# Binding a lipoprotein with the Yx(FWY)xxD motif

A surface rich in leucine and alanine offers few charged groups to pair with, so a binder must recognize it largely by shape while keeping its own fold. That was the problem posed by the N-terminal region of this target, a lipoprotein with the Yx(FWY)xxD motif.

Target sequence: MLKISSTLKALLTAAALASSGLAFAAEPGMAQDGILTQHSGLTLYTFDKDSGGKSACNDQCAVNWPPLFAEATDKPSGKWTTIKRDDGKMQWAYDGKPVYGYKDDKKAGDKTGDGKGGAWHVVKP

Starting binder, with 65 residues and three helices: SGERARQEREAALQVELIFRRARREVPKRSPELQREFRRFRRDILRIMRRHGAVAAYQALMRALQ

A model of the two together, with the target as the first chain:
């Protein structure tokens, strides 16, 4: 992992936001090695108890499985859509299913959440 | 697959655009930040040569978290 100062982070973040007009940059994730990941390479998961495009993962569940949050202004792209959570925050969904990270995944390629509780699964796009 | 090729082209373009835009601002900053930027850009471009543009883009985005 490359580490940079907060000042350089801010400068590069502004540059990245100014560059985000491409379809690739507009989608919150991508396929990597056959599974869906965030742009950072961190794995995304679905939760079997979610239904009807609604998240059932709130409170401590959402601490352990951080929702992939969206902004109110984010627009659908391909199989990516947004849903409103019970607390009013927006979350990304893929192919109609809300998606999450996992708190114990530390680096790109980690998929330590797959199969947890029999209900958490990597997404194969 | 065409999808992988498209992702590589778009990732390469995105990395280029981010650094090109940042380079317009970096000369206005301290010499320390200018050196840090040159080092970081070099490291990202090395990842691109060794592992491809998607890997480089992912490394860049991870560093911004």
């Amino acid at each position: 992992m490359l580490k940079i100062s907060s000042t350089l982070k801010a400068l590069l973040t502004a540059a990245a936001l100014a560059s985000s007009g491409l379809a690739f940059a507009a989608e919150p994730g991508m396929a990597q090695d056959g599974i869906l990941t965030q742009h950072s390479g961190l794995t995304l998961y679905t939760f079997d108890k979610d239904s009807g495009g609604k998240s059932a993962c709130n409170d401590q569940c959402a601490v352990n499985w951080p929702p992939l949050f969206a902004e109110a202004t984010d627009k659908p792209s391909g199989k990516w859509t947004t849903i409103k959570r019970d607390d009013g925050k927006m979350q990304w969904a893929y192919d109609g299913k809300p998606v999450y990270g996992y708190k114990d995944d530390k680096k790109a390629g980690d998929k330590t959440g797959d199969g947890k509780g029999g209900a958490w699964h990597v997404v194969k796009p | 697959s065409g999808e992988r090729a498209r992702q590589e082209r778009e990732a390469a373009l995105q990395v280029e655009l981010i650094f090109r835009r940042a380079r317009r601002e970096v000369p206005k900053r301290s010499p320390e930040l200018q050196r840090e930027f040159r080092r970081f850009r070099r490291d990202i471009l090395r990842i691109m040569r060794r592992h491809g543009a998607v890997a480089a883009y992912q490394a860049l985005m991870r560093a911004l978290q």

All structures and binding effects described here were computed, and none was measured. Each mutant was made from, and compared with, the best design so far, called the template. Residues belong to the binder unless identified as the target's.

## Glu10Leu

Glu10, in helix 1, lay against target Phe24. Predicted affinity after the edit was about unchanged, and the template stayed. Leucine touched the same ring, so a nonpolar replacement apparently added little by itself.

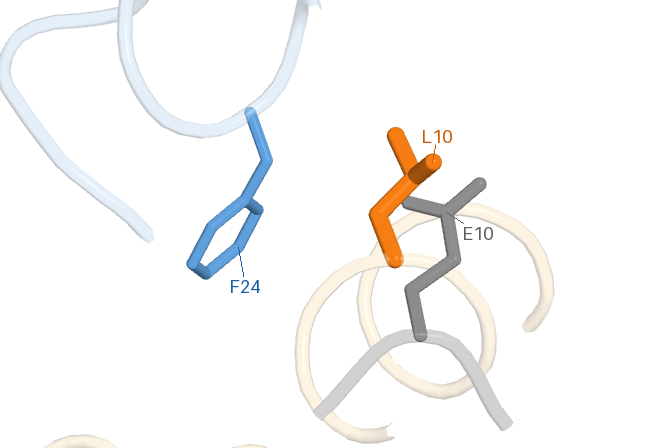
Glu10Leu beside target Phe24, with the old side chain gray, the new one orange and target residues blue. These views use one predicted model apiece and draw its polar contacts as dashes; the discussion ignores those that don't recur across predictions.

## Asp43Phe/Gln58Asn

Asp43 in helix 2 touched target Leu2, and Gln58 in helix 3 touched target Met30 and Ser40. The modelled interface was plausibly less stable, and both edits were dropped. No reliable binding arrangement emerged, leaving the cause unclear.

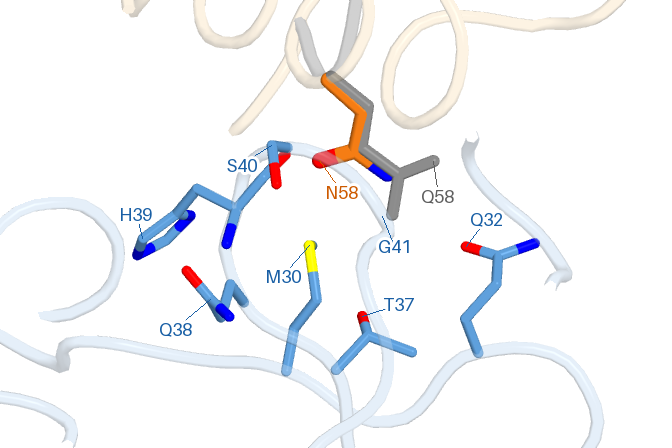
Gln58Asn, overlaid on the earlier pose, near target Met30, Gln32 and Ser40.

## Glu10Leu/Arg21Ile

Glu10 contacted target Phe24, while Arg21, farther along helix 1, rested on target Ala15 and Ala18. The mutant showed a predicted gain in affinity and became the template. Ile21 kept those contacts and added target Ser19, to which Gln14 now hydrogen-bonded. Since Glu10Leu alone had been neutral, Arg21Ile probably made the difference, its hydrocarbon suiting the alanine methyl groups better than a charged side chain.

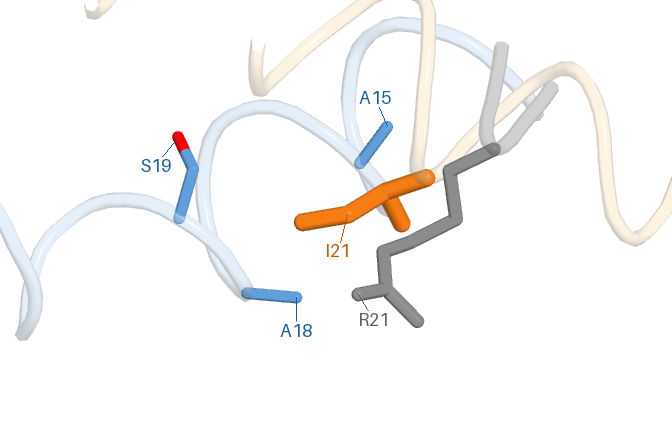
Arg21Ile beside target Ala15, Ala18 and Ser19.

## Arg4Glu/Arg29Gln

Arg4 had no lasting target contact, and Arg29, in a loop, grazed target Thr7 and Leu11. Computed affinity remained similar, so neither edit was kept. Glu4 brushed target Gly34. Gln29 settled against target Leu11 as Val26 left it, perhaps an even exchange.

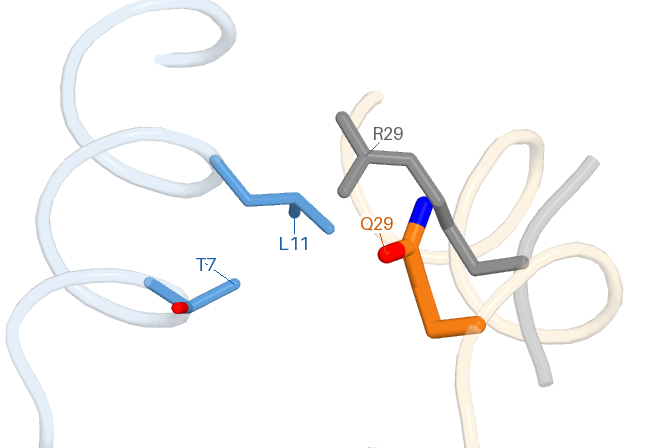
Arg29Gln near target Thr7 and Leu11.

## Leu17Glu/Phe40Leu

Leu17 touched target Ser19 and Leu22, while Phe40 in helix 2 spanned target Leu2, Ile4 and Leu12. The predicted interface was plausibly as stable as before, and the template stood. Glu17 retained its neighbors, but the smaller Leu40 missed target Leu12. A new hydrogen bond from Gln14 to the backbone of target Ala25 may have compensated.

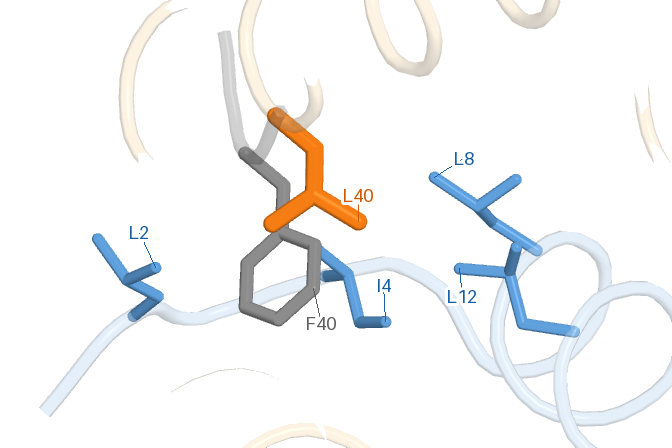
Phe40Leu among target Leu2, Ile4, Leu8 and Leu12.

## Leu13Ala/Leu17Glu/Arg29Gln

Leu13 no longer touched the target consistently, Leu17 lay on target Ser19 and Leu22, and Arg29 skimmed target Thr7 and Leu11. The mutant gained predicted affinity over the template and replaced it. Ala13 grazed target Leu22, Glu17 kept its neighbors, and Gln29 leaned on target Leu11. Gln14 again bonded to the backbone of target Ala25. Removing partly exposed leucines may have helped, though the individual contributions were not separated.

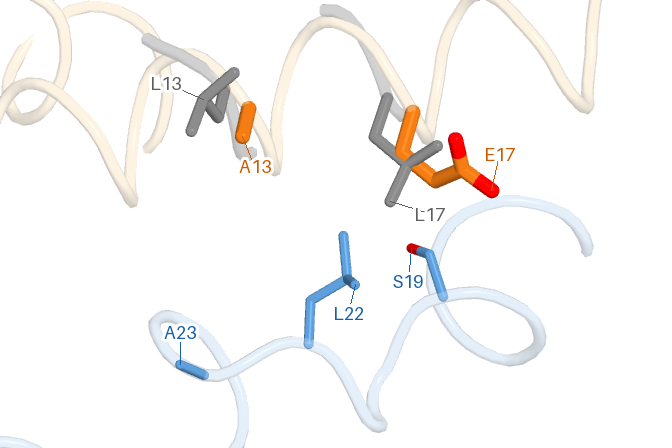
Leu17Glu and Leu13Ala near target Ser19, Leu22 and Ala23.

## Arg4Glu

Arg4, near the start of helix 1, made no sustained contact. Predicted affinity improved, and the edit was carried forward. Glu4 only brushed target Ala31 and Gly34, which explained little. A negative charge near a helix's N-terminus can stabilize it, but the earlier neutral pairing with Arg29Gln suggested that any benefit depended on context.

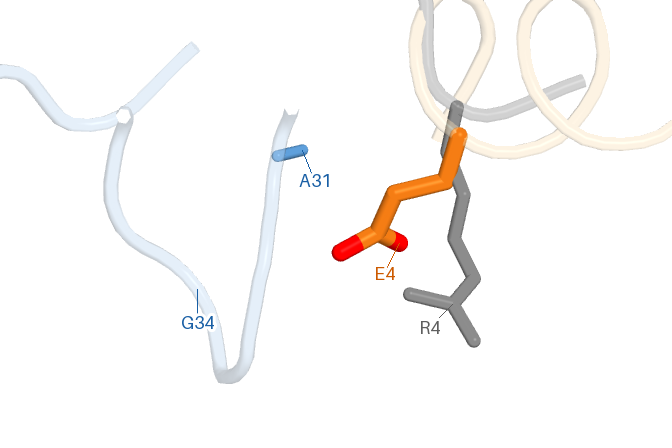
Arg4Glu near target Ala31 and Gly34.

## Leu10Ile/Phe40Leu

Leu10 covered target Ala23 and Phe24, and Phe40 met target Leu2, Ile4 and Leu12. The modelled interface was plausibly much less stable, and the mutant was discarded. Ile10 lost target Ala23, Leu40 lost target Leu12, and Gln14 lost its bonds to the target backbone at Ser19 and Ala25. Because Phe40Leu had been tolerated in another pairing, suspicion fell on isoleucine, whose β-branch crowds a helix backbone.

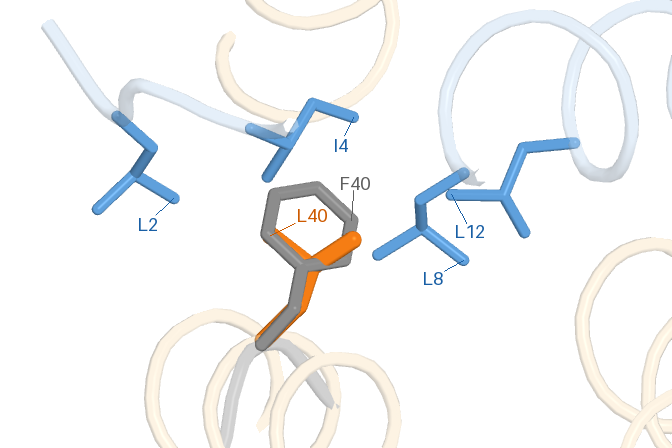
Phe40Leu near target Leu2, Ile4, Leu8 and Leu12, with the old binder overlaid on the new pose.

## Glu3Pro/Leu10Ile/Glu36Asp

Glu3 sat near the like-charged target Glu27, and Leu10 touched target Ala23 and Phe24. Glu36 in helix 2 hydrogen-bonded to the side chain and backbone of target Ser5 and touched target Leu8. The mutant suffered a large predicted loss in affinity and was dropped. Pro3 made no stable contact, Ile10 kept its neighbors, and Asp36 lost the hydrogen bonds. The salt bridge between Arg6 and target Glu27 also vanished. Any of the edits could have contributed.

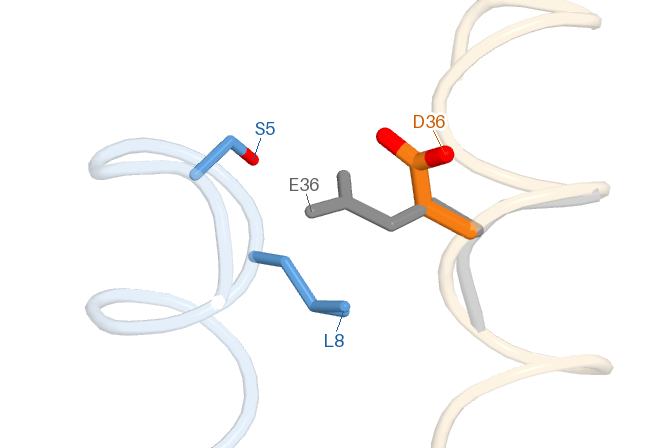
Glu36Asp near target Ser5 and Leu8, with the old binder overlaid on the new pose.

## Glu17Leu

Glu17 rested against target Ser19 and Leu22. Predicted affinity fell sharply, so glutamate stayed. Leucine touched the same residues, although Leu10 lost target Ala23 and Val54 lost target Phe24. Those changes did not clearly explain so large an effect. Glutamate may suit a position that is partly exposed to water.

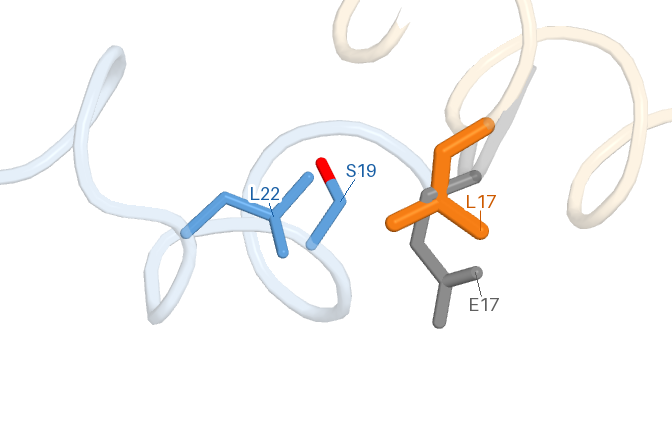
Glu17Leu beside target Ser19 and Leu22.

## His51Gln/Val54Leu

His51, at the end of helix 2, had no regular contact, while Val54 in helix 3 touched target Phe24 and Met30. The computed interface was plausibly more stable, and this mutant became the template. Gln51 also stayed clear of the target, and Leu54 kept valine's partners. Leucine might have filled that nonpolar space better, although the edits were not tested separately.

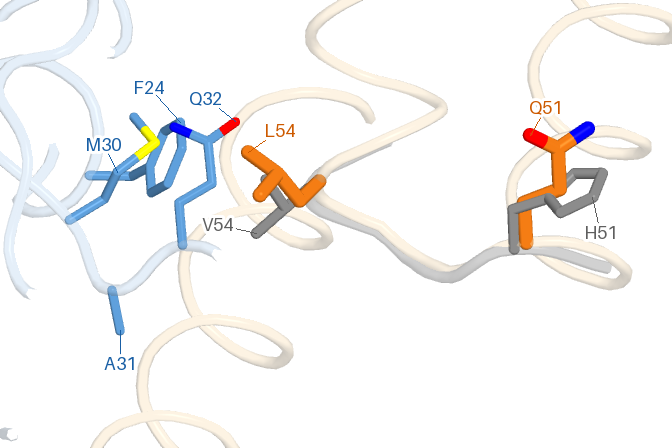
Val54Leu and His51Gln, with target Phe24, Met30, Ala31 and Gln32.

## Glu36Val

Glu36 hydrogen-bonded to target Ser5 and lay against target Leu8. The mutant was predicted to lose much affinity relative to the template, which was retained. Val36 merely grazed target Leu8. Lost polarity, weaker packing and a β-branch within the helix were all possible causes.

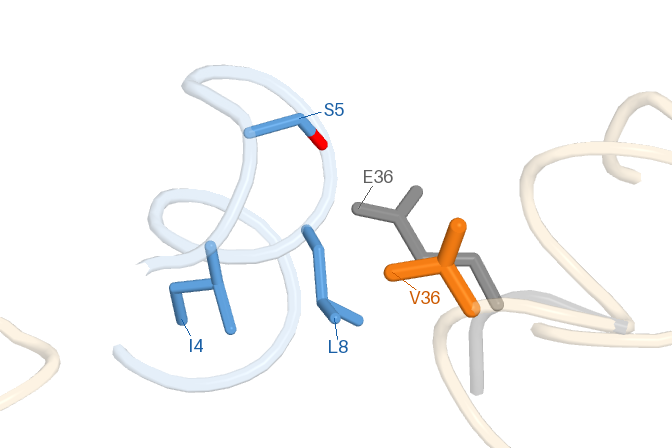
Glu36Val near target Ile4, Ser5 and Leu8.

## Leu54Ala

Leu54 nestled against target Phe24 and Met30. Predicted affinity was greatly reduced, and leucine was kept. Alanine lost target Phe24 and only skimmed target Met30, Ala31 and Gln32, while Gln14 lost its bond to the backbone of target Ser19. A methyl group was probably too small to support this patch.

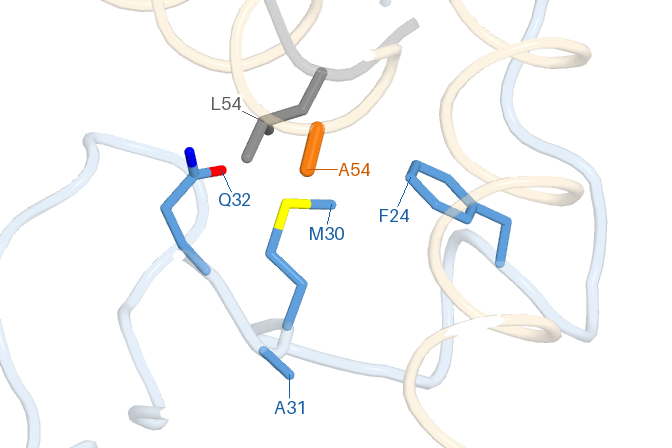
Leu54Ala near target Phe24, Met30, Ala31 and Gln32.

## Phe37Ile/Phe40Leu

In helix 2, Phe37 touched target Leu8, and Phe40 reached target Leu2, Ile4 and Leu12. The modelled interface was plausibly about as stable, so the template stood. Ile37 held target Leu8, and Leu40 gave up only target Leu12. Aliphatic side chains apparently could substitute for these rings.

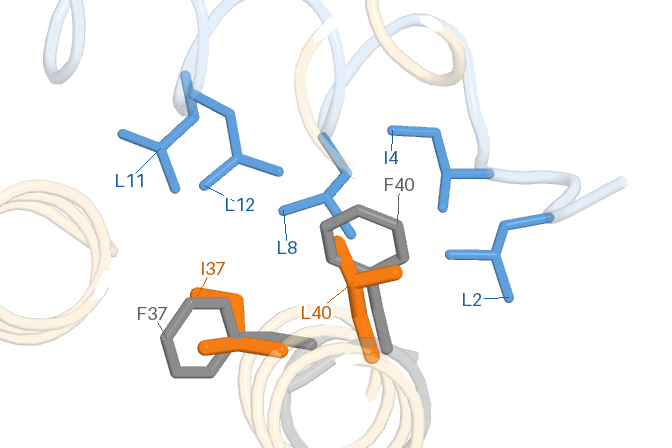
Phe40Leu and Phe37Ile among target Leu2, Ile4, Leu8, Leu11 and Leu12.

## Glu17Ile/Phe37Arg/Phe40Leu

Glu17 met target Ser19 and Leu22, Phe37 met target Leu8, and Phe40 met target Leu2, Ile4 and Leu12. The mutant showed a large loss in predicted affinity and was set aside. Its position on the target could not be modelled reliably. A charge among the target's leucines and another hydrophobic residue at binder position 17 were both plausible liabilities.

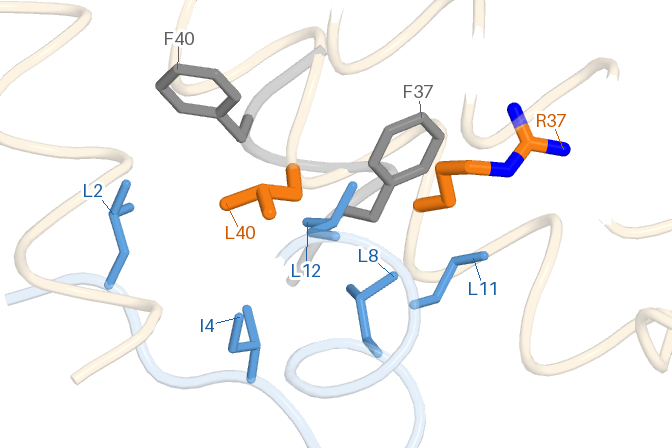
Phe40Leu and Phe37Arg near target Leu2, Ile4, Leu8, Leu11 and Leu12.

## Leu10Ile/Ala11Gln/Arg62Trp

Leu10 touched target Ala23 and Phe24, Ala11 adjoined the same ring, and Arg62 in helix 3 grazed target Met1. Computed affinity dropped steeply, and the edits were discarded. The binder shifted, leaving Ile10 and Gln11 without lasting contacts and Trp62 against target Met1. Reshaping the surface that held target Phe24 may have displaced helix 1.

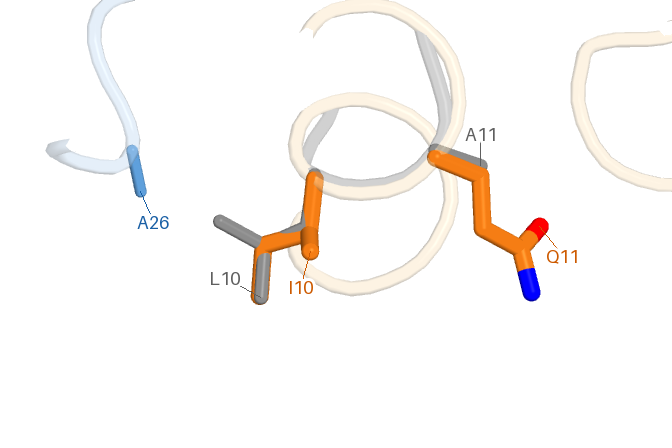
Leu10Ile and Ala11Gln near target Ala26, with the old binder overlaid on the new pose.

## Glu36Asp

Glu36 formed hydrogen bonds with target Ser5 and contacted target Leu8. The predicted interface was plausibly as stable as before, and the template was unchanged. Asp36 lost those bonds but still lay against target Leu8. The bonds therefore seemed dispensable, and valine's cost more likely reflected its shape or missing charge. This also shifted suspicion in Glu3Pro/Leu10Ile/Glu36Asp toward the other two edits.

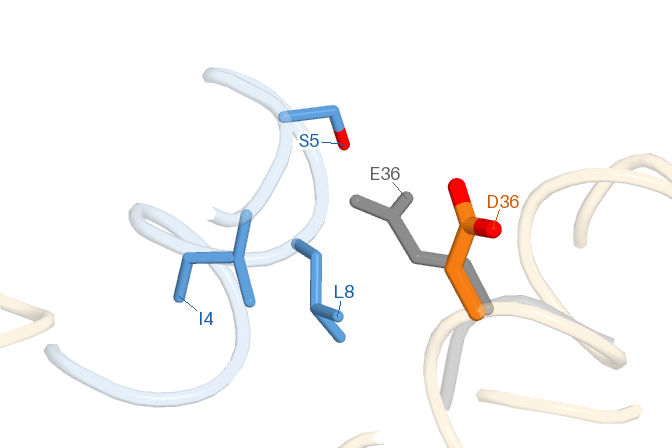
Glu36Asp near target Ile4, Ser5 and Leu8.

## The resulting design

The best design was the His51Gln/Val54Leu mutant, which carried Arg4Glu/Glu10Leu/Leu13Ala/Leu17Glu/Arg21Ile/Arg29Gln/His51Gln/Val54Leu relative to the start. It was predicted to bind far better than the starting binder, and its interface was modelled with confidence.

Final sequence: SGEEARQERLAAAQVEEIFRIARREVPKQSPELQREFRRFRRDILRIMRRQGALAAYQALMRALQ

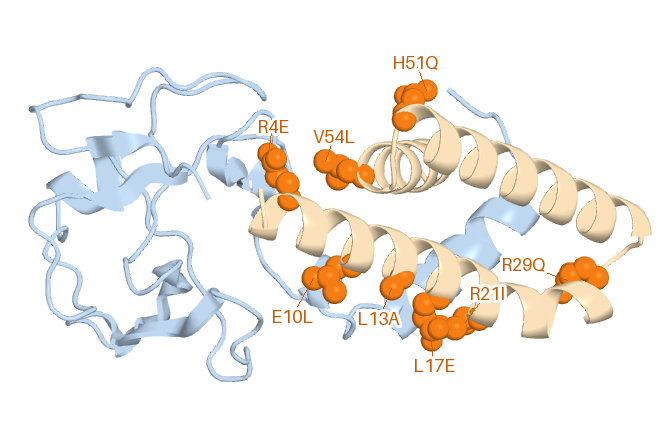
The final complex, with the target pale blue, the binder pale orange and side chains that differ from the start as orange spheres.

## What the predictions favored

The predictions favored nonpolar side chains fitted to three patches. Leu10, Ala11 and Leu54 surrounded target Phe24, with Leu54 also reaching target Met30. Ile21 covered target Ala15 and Ala18. Phe37 and Phe40 met the target's N-terminal leucines, where isoleucine and leucine together served about equally well.

Polar residues were favored around these patches: glutamate at positions 4 and 17, and either acidic residue at 36. Gln14 hydrogen-bonded to target Ser19 and Ala25, and Arg6 paired with target Glu27, though neither was tested by an edit.

The clearest edits to avoid in this template were Glu17Leu, Glu36Val and Leu54Ala. Every mutant containing Leu10Ile also fared much worse in the predictions, as did the one containing Phe37Arg, but these edits were never isolated. Asp43Phe/Gln58Asn was likewise disfavored only as a pair.